The starting design is an antibody Fv that sits across the helices and nearby loops of its target, the bacterial divalent-cation tolerance protein CutA. All structures and outcomes here are computed, so experiments might show something different.

Target: MRLIMCSCPKEVADTIANAVVESRLAALVNAVSGVKTTSLRKEAPCVQEETVLFIQTPIEHLEPLFELLASLHPSKAPAIIALPITSGNYEYLKWAEETLVSQTRTNNSSEI

Starting design: VH: QVQLVQSGSEVKKPGASVTVSCKASGYTFLFYAIHWVRQAPGQGLEWIGWILPGSGFTNYGQKFEDRVSMTRETSISTAYMELRSLRSDDTAVYYCLTLVIYYGRSFFYWGQGTLVTVSS VL: DIQMTQSPSTLSASVGDRVTITCRASQTINSYLAWYQQKPGKAPNILIYKSPNLYNGVPARFSGGGSGTEFTLTISGLQPDDFATYYCQQYYNSAWTFGQGTKVEIK

A model of the two together, with the target as the first chain:
């Protein structure tokens, strides 16, 4: 399991969260609004308001998740990082993984 | 089945504007970007920009920023691209397309193309 | 913008030949590269996504190679239906860019 942190403009955050869940790449997405991001832009500090998404996904879904996030993120260098989940509540992590696995093969669905 | 169906061909004079429509079906229109690409006769593919239909957020290629507007009508799952101040070198086939990621698989869908001819 | 450079611009070949088209990116795009085939008057058809993955329904004579900044499309045993123009495309970020194209012609 990996924890993904994605910072994005507030205008795209809801769409990204919905697409991730609809695509079966994570069981849920946490969104934190009102995040103040300070960075350098052209030699000067710049403050922006952003939304931060936290996404928990199995390792096998990591690459398609990065592909989806990059496709919906307006930046050419999107702030997408992954952290290992070393431990957690067993029932929660089991549920998150099992929800996704049960839907990937048994439905025999290719979205047409 | 996913389909992107574009409006019909257009003939315009220099200085005019054109709007091409792209009606989407078979997937959740609000969740995936609609990209616009054009191809002049005998030339390659040129990216114009994209719109995120859920919010209306747009991102334009630098070449087109001053002349393009992308919009959508969510109730009919339709995206629009307007190109203003047309020149003869804007003559091209215009395509809409989307990348849908579903069950960890990537699907690229293209509209059929719309020929826009700019001539006096 | 990430620049995509294809070579060669035109390639002459015979049925049965093995041909290779090269695409170079101006920076790493990992494996987020697609290959398209286009015939006159038609929209491009995808062959390869996230190189080297073969898109569903595409014949096995098409194969993708490379990663990072250097990518190839190989056609093993060229067929009459394969005389077309081929484009690479990066989708490493949302500001998509395409190679200028490679026309494969009958020798």
């Amino acid at each position: 399991m990996r924890l993904i942190m994605c910072s994005c403009p507030k205008e795209v955050a809801d769409t990204i969260a919905n697409a991730v869940v609809e695509s079966r790449l994570a069981a849920l997405v946490n969104a934190v609004s009102g995040v103040k991001t300070t960075s350098l832009r052209k030699e000067a500090p710049c403050v922006q308001e952003e939304t931060v998404l936290f996404i928990q996904t199995p390792i096998e879904h990591l690459e398609p998740l990065f592909e989806l996030l990059a496709s919906l993120h307006p930046s050419k260098a999107p702030a997408i990082i992954a952290l290992p989940i070393t431990s957690g509540n067993y029932e929660y992590l089991k549920w998150a993984e099992e929800t996704l696995v049960s839907q990937t093969r048994t439905n025999n669905s290719s979205e047409i | 089945q996913v389909q992107l169906v574009q409006s019909g061909s257009e003939v315009k004079k220099p200085g005019a504007s054109v709007t091409v429509s792209c009606k989407a079906s078979g997937y959740t229109f609000l969740f995936y970007a609609i990209h616009w690409v054009r191809q002049a006769p005998g030339q390659g593919l040129e990216w114009i920009g994209w719109i995120l239909p859920g919010s209306g957020f747009t991102n334009y290629g630098q070449k087109f920023e001053d002349r393009v507007s992308m919009t959508r009508e969510t109730s009919i799952s339709t995206a629009y691209m307007e190109l203003r101040s047309l020149r003869s070198d804007d003559t091209a086939v215009y395509y809409c397309l989307t990348l849908v990621i579903y069950y960890g698989r990537s699907f690229f869908y293209w509209g059929q193309g719309t020929l826009v001819t700019v001539s006096s | 913008d990430i620049q995509m450079t294809q070579s060669p611009s035109t390639l002459s070949a015979s049925v049965g030949d093995r041909v290779t088209i090269t695409c170079r990116a101006s920076q790493t795009i990992n494996s987020y590269l697609a290959w398209y085939q286009q015939k006159p008057g038609k929209a491009p058809n995808i062959l390869i996504y996230k190189s080297p993955n073969l898109y569903n329904g595409v014949p096995a004579r098409f194969s993708g190679g490379g990663s990072g900044t250097e990518f190839t499309l190989t056609i093993s045993g060229l067929q009459p239906d394969d005389f077309a123009t081929y484009y690479c495309q990066q989708y490493y970020n949302s500001a998509w860019t395409f190679g200028q194209g490679t026309k494969v012609e009958i020798k």

Numbering runs sequentially along each chain, not by an antibody scheme. The heavy chain covers the target's Ala19, Glu22 and Ser23 and reaches its Pro74. Both chains meet at the target's Glu67, and the light chain also holds its Lys76. Each round modifies the current lead, initially this design.

## Round 1: CDR-H3

In which direction does heavy-chain Ile101Arg push binding?

Prediction: Sharply downward.

Ile101 rests against the target's Glu67 and Leu68, and its backbone hydrogen-bonds to target Ser23. The variant has no reliable pose; a long, charged side chain may not fit this partly nonpolar spot.

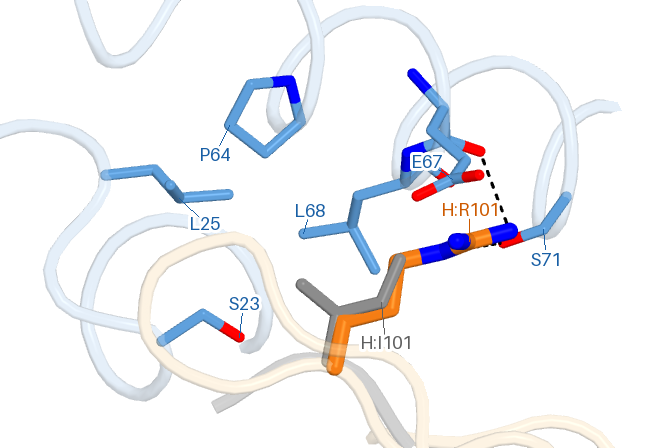
Heavy-chain Ile101Arg near target Ser23, Glu67 and Leu68, with the old side chain gray, the new one orange and target residues blue. Throughout, dashed lines are the polar contacts of just the one model drawn; the text goes by what most predictions agree on, which may be fewer bonds.

## Round 2: CDR-H1, H3 and L3

Does the variant with heavy-chain Thr28Arg and Leu99Tyr and light-chain Ser94Leu bind more tightly than the current lead?

Prediction: No, far less tightly.

Thr28 hydrogen-bonds to target Glu22 and Ser94 to the backbone of target His73, while Leu99 only grazes the surface. With no dependable pose for the variant, the cause stays open.

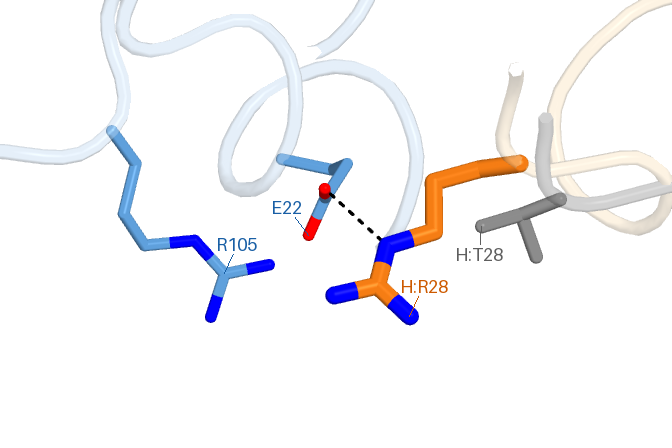
Heavy-chain Thr28Arg with target Glu22 and Arg105.

## Round 3: CDR-H2 and L1

Do heavy-chain Leu52Asp and light-chain Tyr32His tighten or loosen the modelled complex?

Prediction: They loosen it greatly.

Leu52 lies against target Val12 and Thr15, and Tyr32 against target Glu67. No convincing pose emerges. Burying a carboxylate beside valine is plausibly costly, though the smaller histidine could also contribute.

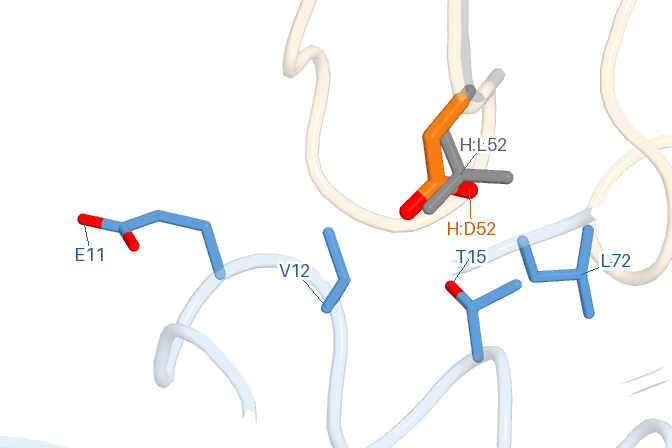
Heavy-chain Leu52Asp, laid onto the earlier pose, near target Val12 and Thr15.

## Round 4: CDR-H3

Which way do heavy-chain Ile101Leu and Phe107Asp move binding?

Prediction: Downward.

Leucine keeps isoleucine's contacts, and neither residue at 107 steadily touches the target. However, heavy-chain Tyr32 and Tyr103 lose hydrogen bonds to target Glu22 and Ser23 respectively, suggesting an indirect disturbance of the loops.

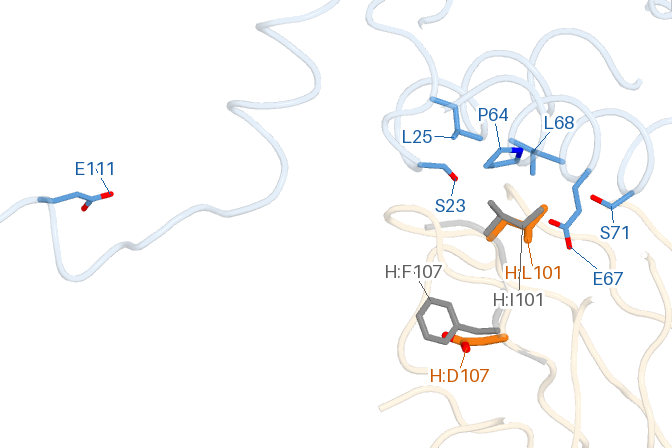
Heavy-chain Ile101Leu and Phe107Asp with target Ser23, Glu67, Leu68 and Glu111.

## Round 5: CDR-H2, H3 and L3

With heavy-chain Phe57Tyr and Tyr103Arg and light-chain Ser94Trp, is binding tighter than in the current lead?

Prediction: Yes, tighter.

Trp94 trades serine's hydrogen bond to the target's His73 backbone for one to its Pro74 backbone, and lays its broad ring against target Pro74 and Lys76. Tyr57 stays on target Val12 and Pro74 but leaves Glu11. Arg103 preserves the backbone hydrogen bond with target Ser23, despite the like charge of target Arg24. The tryptophan's added packing may help, but its share is not isolated. All three mutations carry forward.

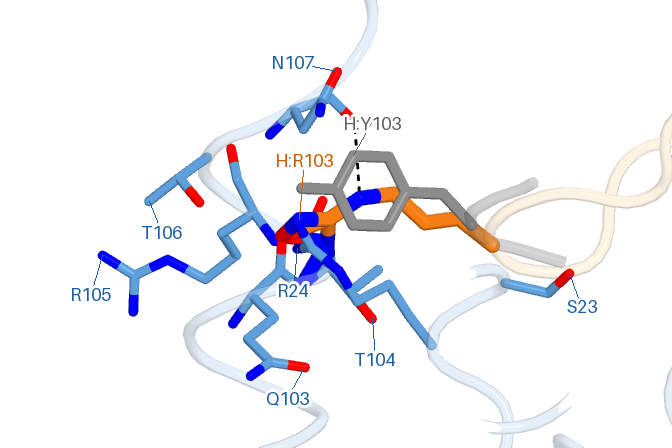
Heavy-chain Tyr103Arg near target Ser23, Arg24 and Gln103.

## Round 6: CDR-H2, L1 and L2

In the model, do heavy-chain Ser55Asp and light-chain Tyr32Phe and Tyr55Phe tighten or loosen the complex?

Prediction: They loosen it.

The binder adopts a different pose, in which Asp55, replacing a marginal serine, forms a salt bridge with target Arg2. Phe32, lacking the hydroxyl, gives up a hydrogen bond to target Glu63 and moves from target Glu67 to Leu25 and Pro64. Light-chain position 55 has no steady contact either way.

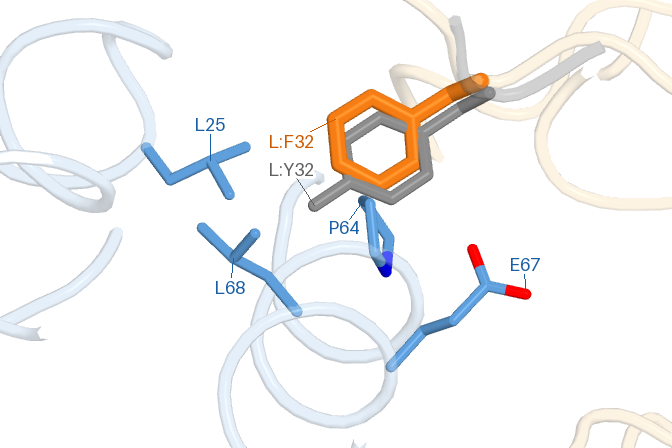
Light-chain Tyr32Phe, with the old binder laid onto the new pose, near target Leu25, Pro64 and Glu67.

## Round 7: CDR-H2 and H3

In which direction do heavy-chain Gly54Phe and Phe107Tyr push binding?

Prediction: Steeply downward.

Where glycine only skims target Thr15, Phe54 presses on target Asp14, Thr15 and Asn18; Tyr107 makes no lasting contact. The pose shifts, and heavy-chain Thr28 and Phe31 lose their holds on target Glu22 and Asn18. The added bulk may lever the binder out of place.

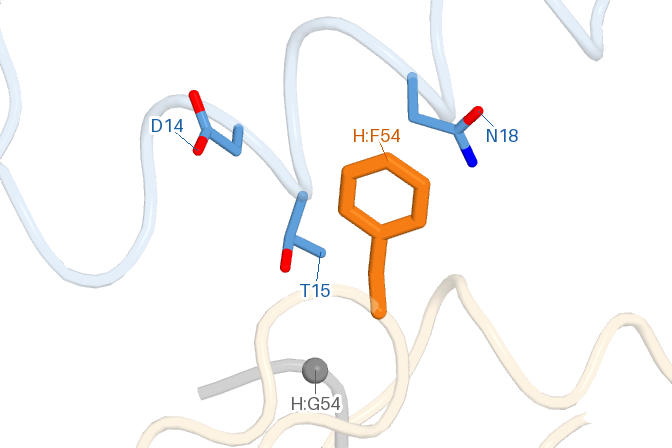
Heavy-chain Gly54Phe with target Asp14, Thr15 and Asn18.

## Round 8: CDR-L3

Does the light-chain Tyr92Pro variant bind more tightly than the current lead?

Prediction: Yes, more tightly.

Tyrosine hardly reaches target Ala70, whereas proline nestles against target Glu67, Ala70 and Ser71. Light-chain Tyr91 and Asn93 gain hydrogen bonds to target Glu67 and the Lys76 backbone respectively. Proline's compact, rigid ring probably fits the helix while steadying its own loop. The mutation is kept.

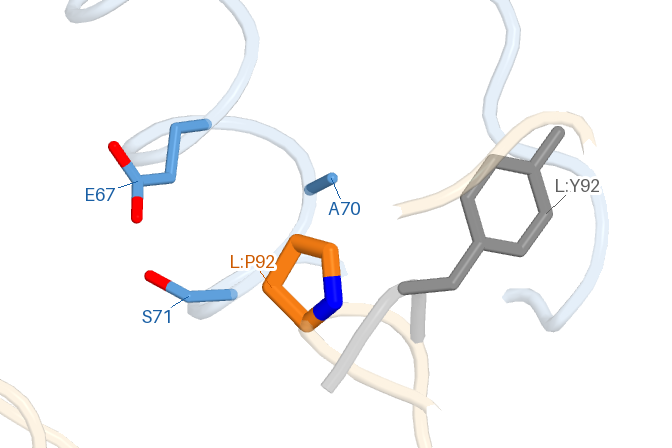
Light-chain Tyr92Pro with target Glu67, Ala70 and Ser71.

## Round 9: CDR-L2

Do light-chain Lys50Arg and Pro52Ser tighten or loosen the computed complex?

Prediction: They tighten it.

Arg50 retains lysine's salt bridge with target Glu67 and extends its packing to target Glu63 and Pro64. Its broad, positive end likely suits this acidic patch. Position 52 has no steady target contact, although serine could act through loop shape. Both mutations join the current lead.

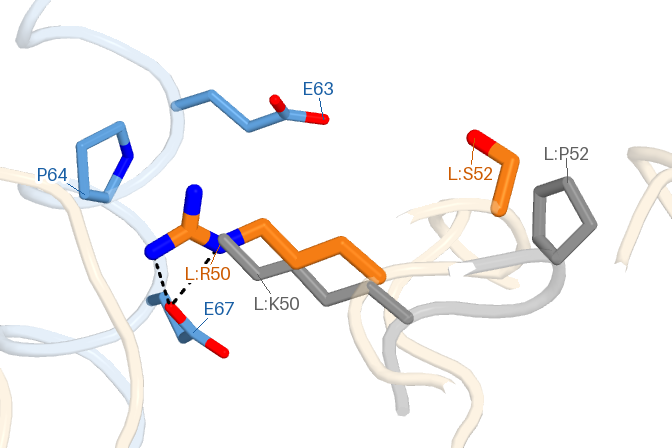
Light-chain Lys50Arg and Pro52Ser with target Glu63, Pro64 and Glu67.

## Round 10: CDR-H3

Where does heavy-chain Tyr102Trp take binding?

Prediction: Nowhere; it stays about level.

Tyrosine touches target Ser23, Arg24, Ser109 and Ile112, while tryptophan keeps only Ser23. New contacts between heavy-chain Arg103 and target Gln103 may compensate. The current lead retains tyrosine.

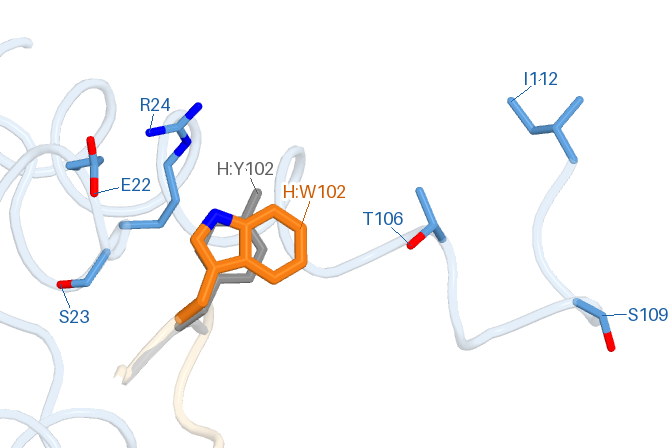
Heavy-chain Tyr102Trp near target Ser23, Arg24, Ser109 and Ile112.

## Round 11: CDR-H3 and L2

Does the variant with heavy-chain Tyr102Asp and light-chain Arg50Ser hold the target more tightly than the current lead?

Prediction: No, less tightly.

Both replacements are short. Asp102 merely brushes target Glu22 and Ser23, giving up the ring's packing, and Ser50 cannot form the salt bridge with target Glu67. Either loss could matter.

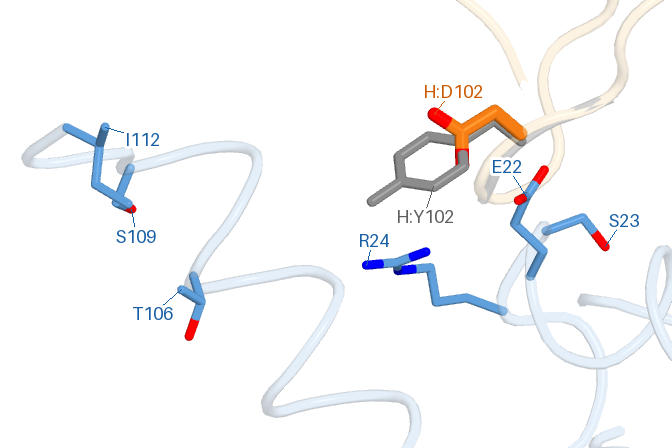
Heavy-chain Tyr102Asp near target Glu22, Ser23 and Arg24.

## Round 12: CDR-H2, H3 and L2

In the model, do heavy-chain Leu52Gln and Tyr102Arg and light-chain Arg50Tyr tighten or loosen the complex?

Prediction: They loosen it considerably.

Gln52 keeps target Leu72 but loses Val12, Arg102 scarcely meets target Ser23, and Tyr50 lies on target Glu63 without the bridge to Glu67. The pose shifts, perhaps because separate anchors weaken together.

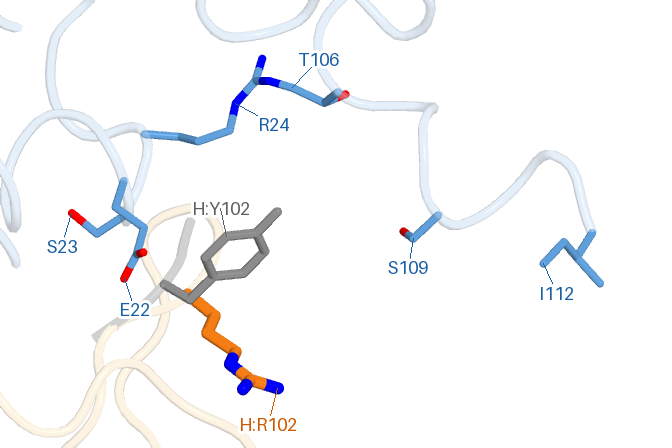
Heavy-chain Tyr102Arg near target Ser23, Arg24 and Ile112.

## Round 13: CDR-H3 and L2

Which way do heavy-chain Gly104Trp and light-chain Arg50Tyr push binding?

Prediction: Downward.

Despite its size, Trp104 remains as peripheral as glycine. Tyr50 hydrogen-bonds to target Glu63 but gives up arginine's contacts with target Pro64 and Glu67. A neutral hydroxyl seems a poor substitute for that salt bridge, though the tryptophan may share responsibility.

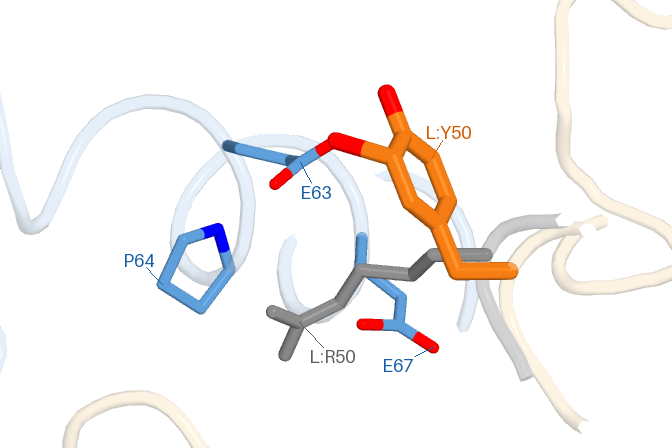
Light-chain Arg50Tyr with target Glu63, Pro64 and Glu67.

## Round 14: CDR-H3 and L3

With heavy-chain Tyr102Asn and Arg105His and light-chain Tyr91Arg, is binding tighter than in the current lead?

Prediction: No, much weaker.

Asn102 loses tyrosine's packing, and His105 only grazes target Ser109. Arg91 replaces a hydrogen bond to target Glu67 with a salt bridge, but may crowd light-chain Arg50, already paired there. The contacts do not single out a cause.

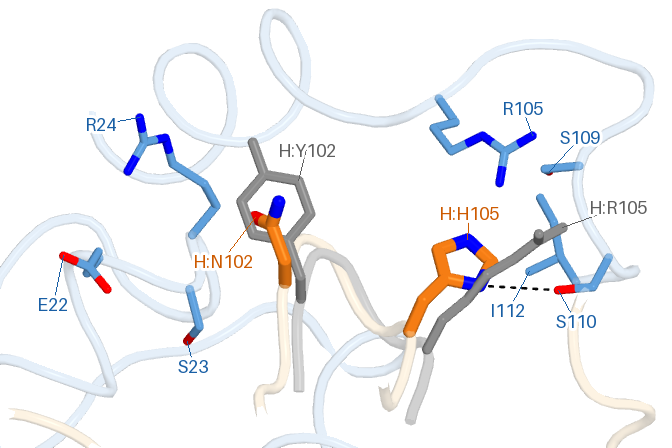
Heavy-chain Tyr102Asn and Arg105His near target Ser23, Arg24 and Ser109.

## Round 15: CDR-H1, L2 and L3

Do heavy-chain Phe31Tyr and light-chain Arg50Lys and Trp94Ser tighten or loosen the modelled complex?

Prediction: They loosen it.

Tyr31 keeps phenylalanine's contacts with target Asn18, Ala19 and Glu22. Lys50 forms salt bridges with target Glu63 and Glu67 but leaves Pro64. Ser94 loses tryptophan's hydrogen bond and packing around target Pro74. The lost packing may outweigh the extra charge pairing.

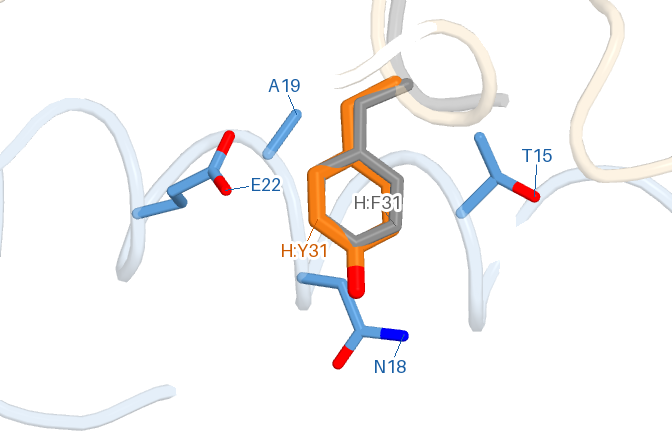
Heavy-chain Phe31Tyr near target Asn18, Ala19 and Glu22.

## Round 16: CDR-H3

In which direction does heavy-chain Arg103Gln push binding?

Prediction: Neither way; it stays roughly put.

Glutamine removes the like charge beside target Arg24 and hydrogen-bonds to the backbone of target Thr104 instead of Leu100. The backbone pairing with target Ser23 persists, so it may matter more than the side chain's charge. Arginine stays.

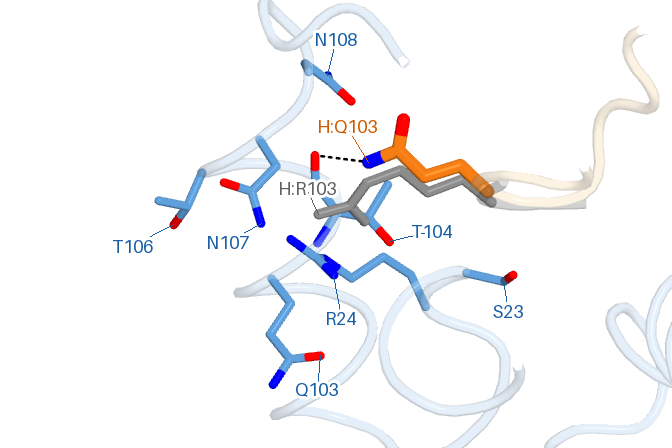
Heavy-chain Arg103Gln near target Ser23, Arg24 and Thr104.

## What CutA wants from a binder

The best design comes from round 9, with a confidently modelled interface and far stronger predicted binding than the start. It carries heavy-chain Phe57Tyr and Tyr103Arg and light-chain Lys50Arg, Pro52Ser, Tyr92Pro and Ser94Trp.

Final design: VH: QVQLVQSGSEVKKPGASVTVSCKASGYTFLFYAIHWVRQAPGQGLEWIGWILPGSGYTNYGQKFEDRVSMTRETSISTAYMELRSLRSDDTAVYYCLTLVIYRGRSFFYWGQGTLVTVSS VL: DIQMTQSPSTLSASVGDRVTITCRASQTINSYLAWYQQKPGKAPNILIYRSSNLYNGVPARFSGGGSGTEFTLTISGLQPDDFATYYCQQYPNWAWTFGQGTKVEIK

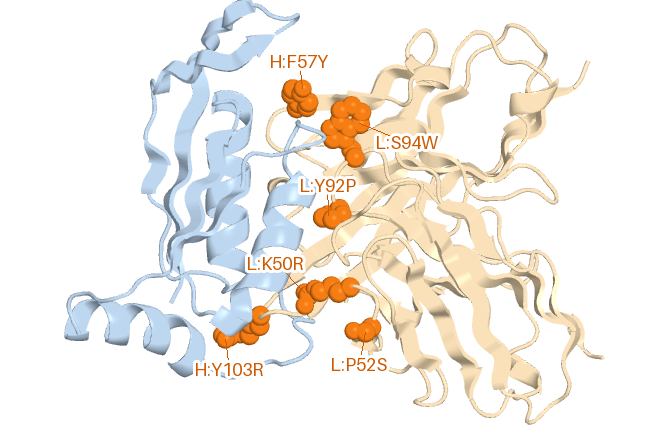
The final complex, with the target pale blue, the binder pale orange and side chains that differ from the start as orange spheres.

Around the target's Glu63 and Glu67, the predictions favor light-chain arginine at 50, hydrogen-bonding tyrosines at 32 and 91, and compact proline at 92, the only gain traced to a single mutation. At the target's Pro74 and Lys76, they favor a broad ring such as light-chain Trp94.

On the heavy chain, they favor keeping nonpolar Leu52 against target Val12 and Leu72, and Ile101 against target Leu68. Thr28, Phe31 and Tyr32 hold the helix around target Glu22. Position 102 appears to need an aromatic ring, while 103 accepts arginine or glutamine, its backbone paired with target Ser23.

The predictions argue against arginine at heavy-chain 101 and, less certainly because these changes come in groups, against polar residues at heavy-chain 52, bulk at heavy-chain 54 and losing the positive charge at light-chain 50. Nor do they reliably reward a new salt bridge that comes at the cost of packing or pose.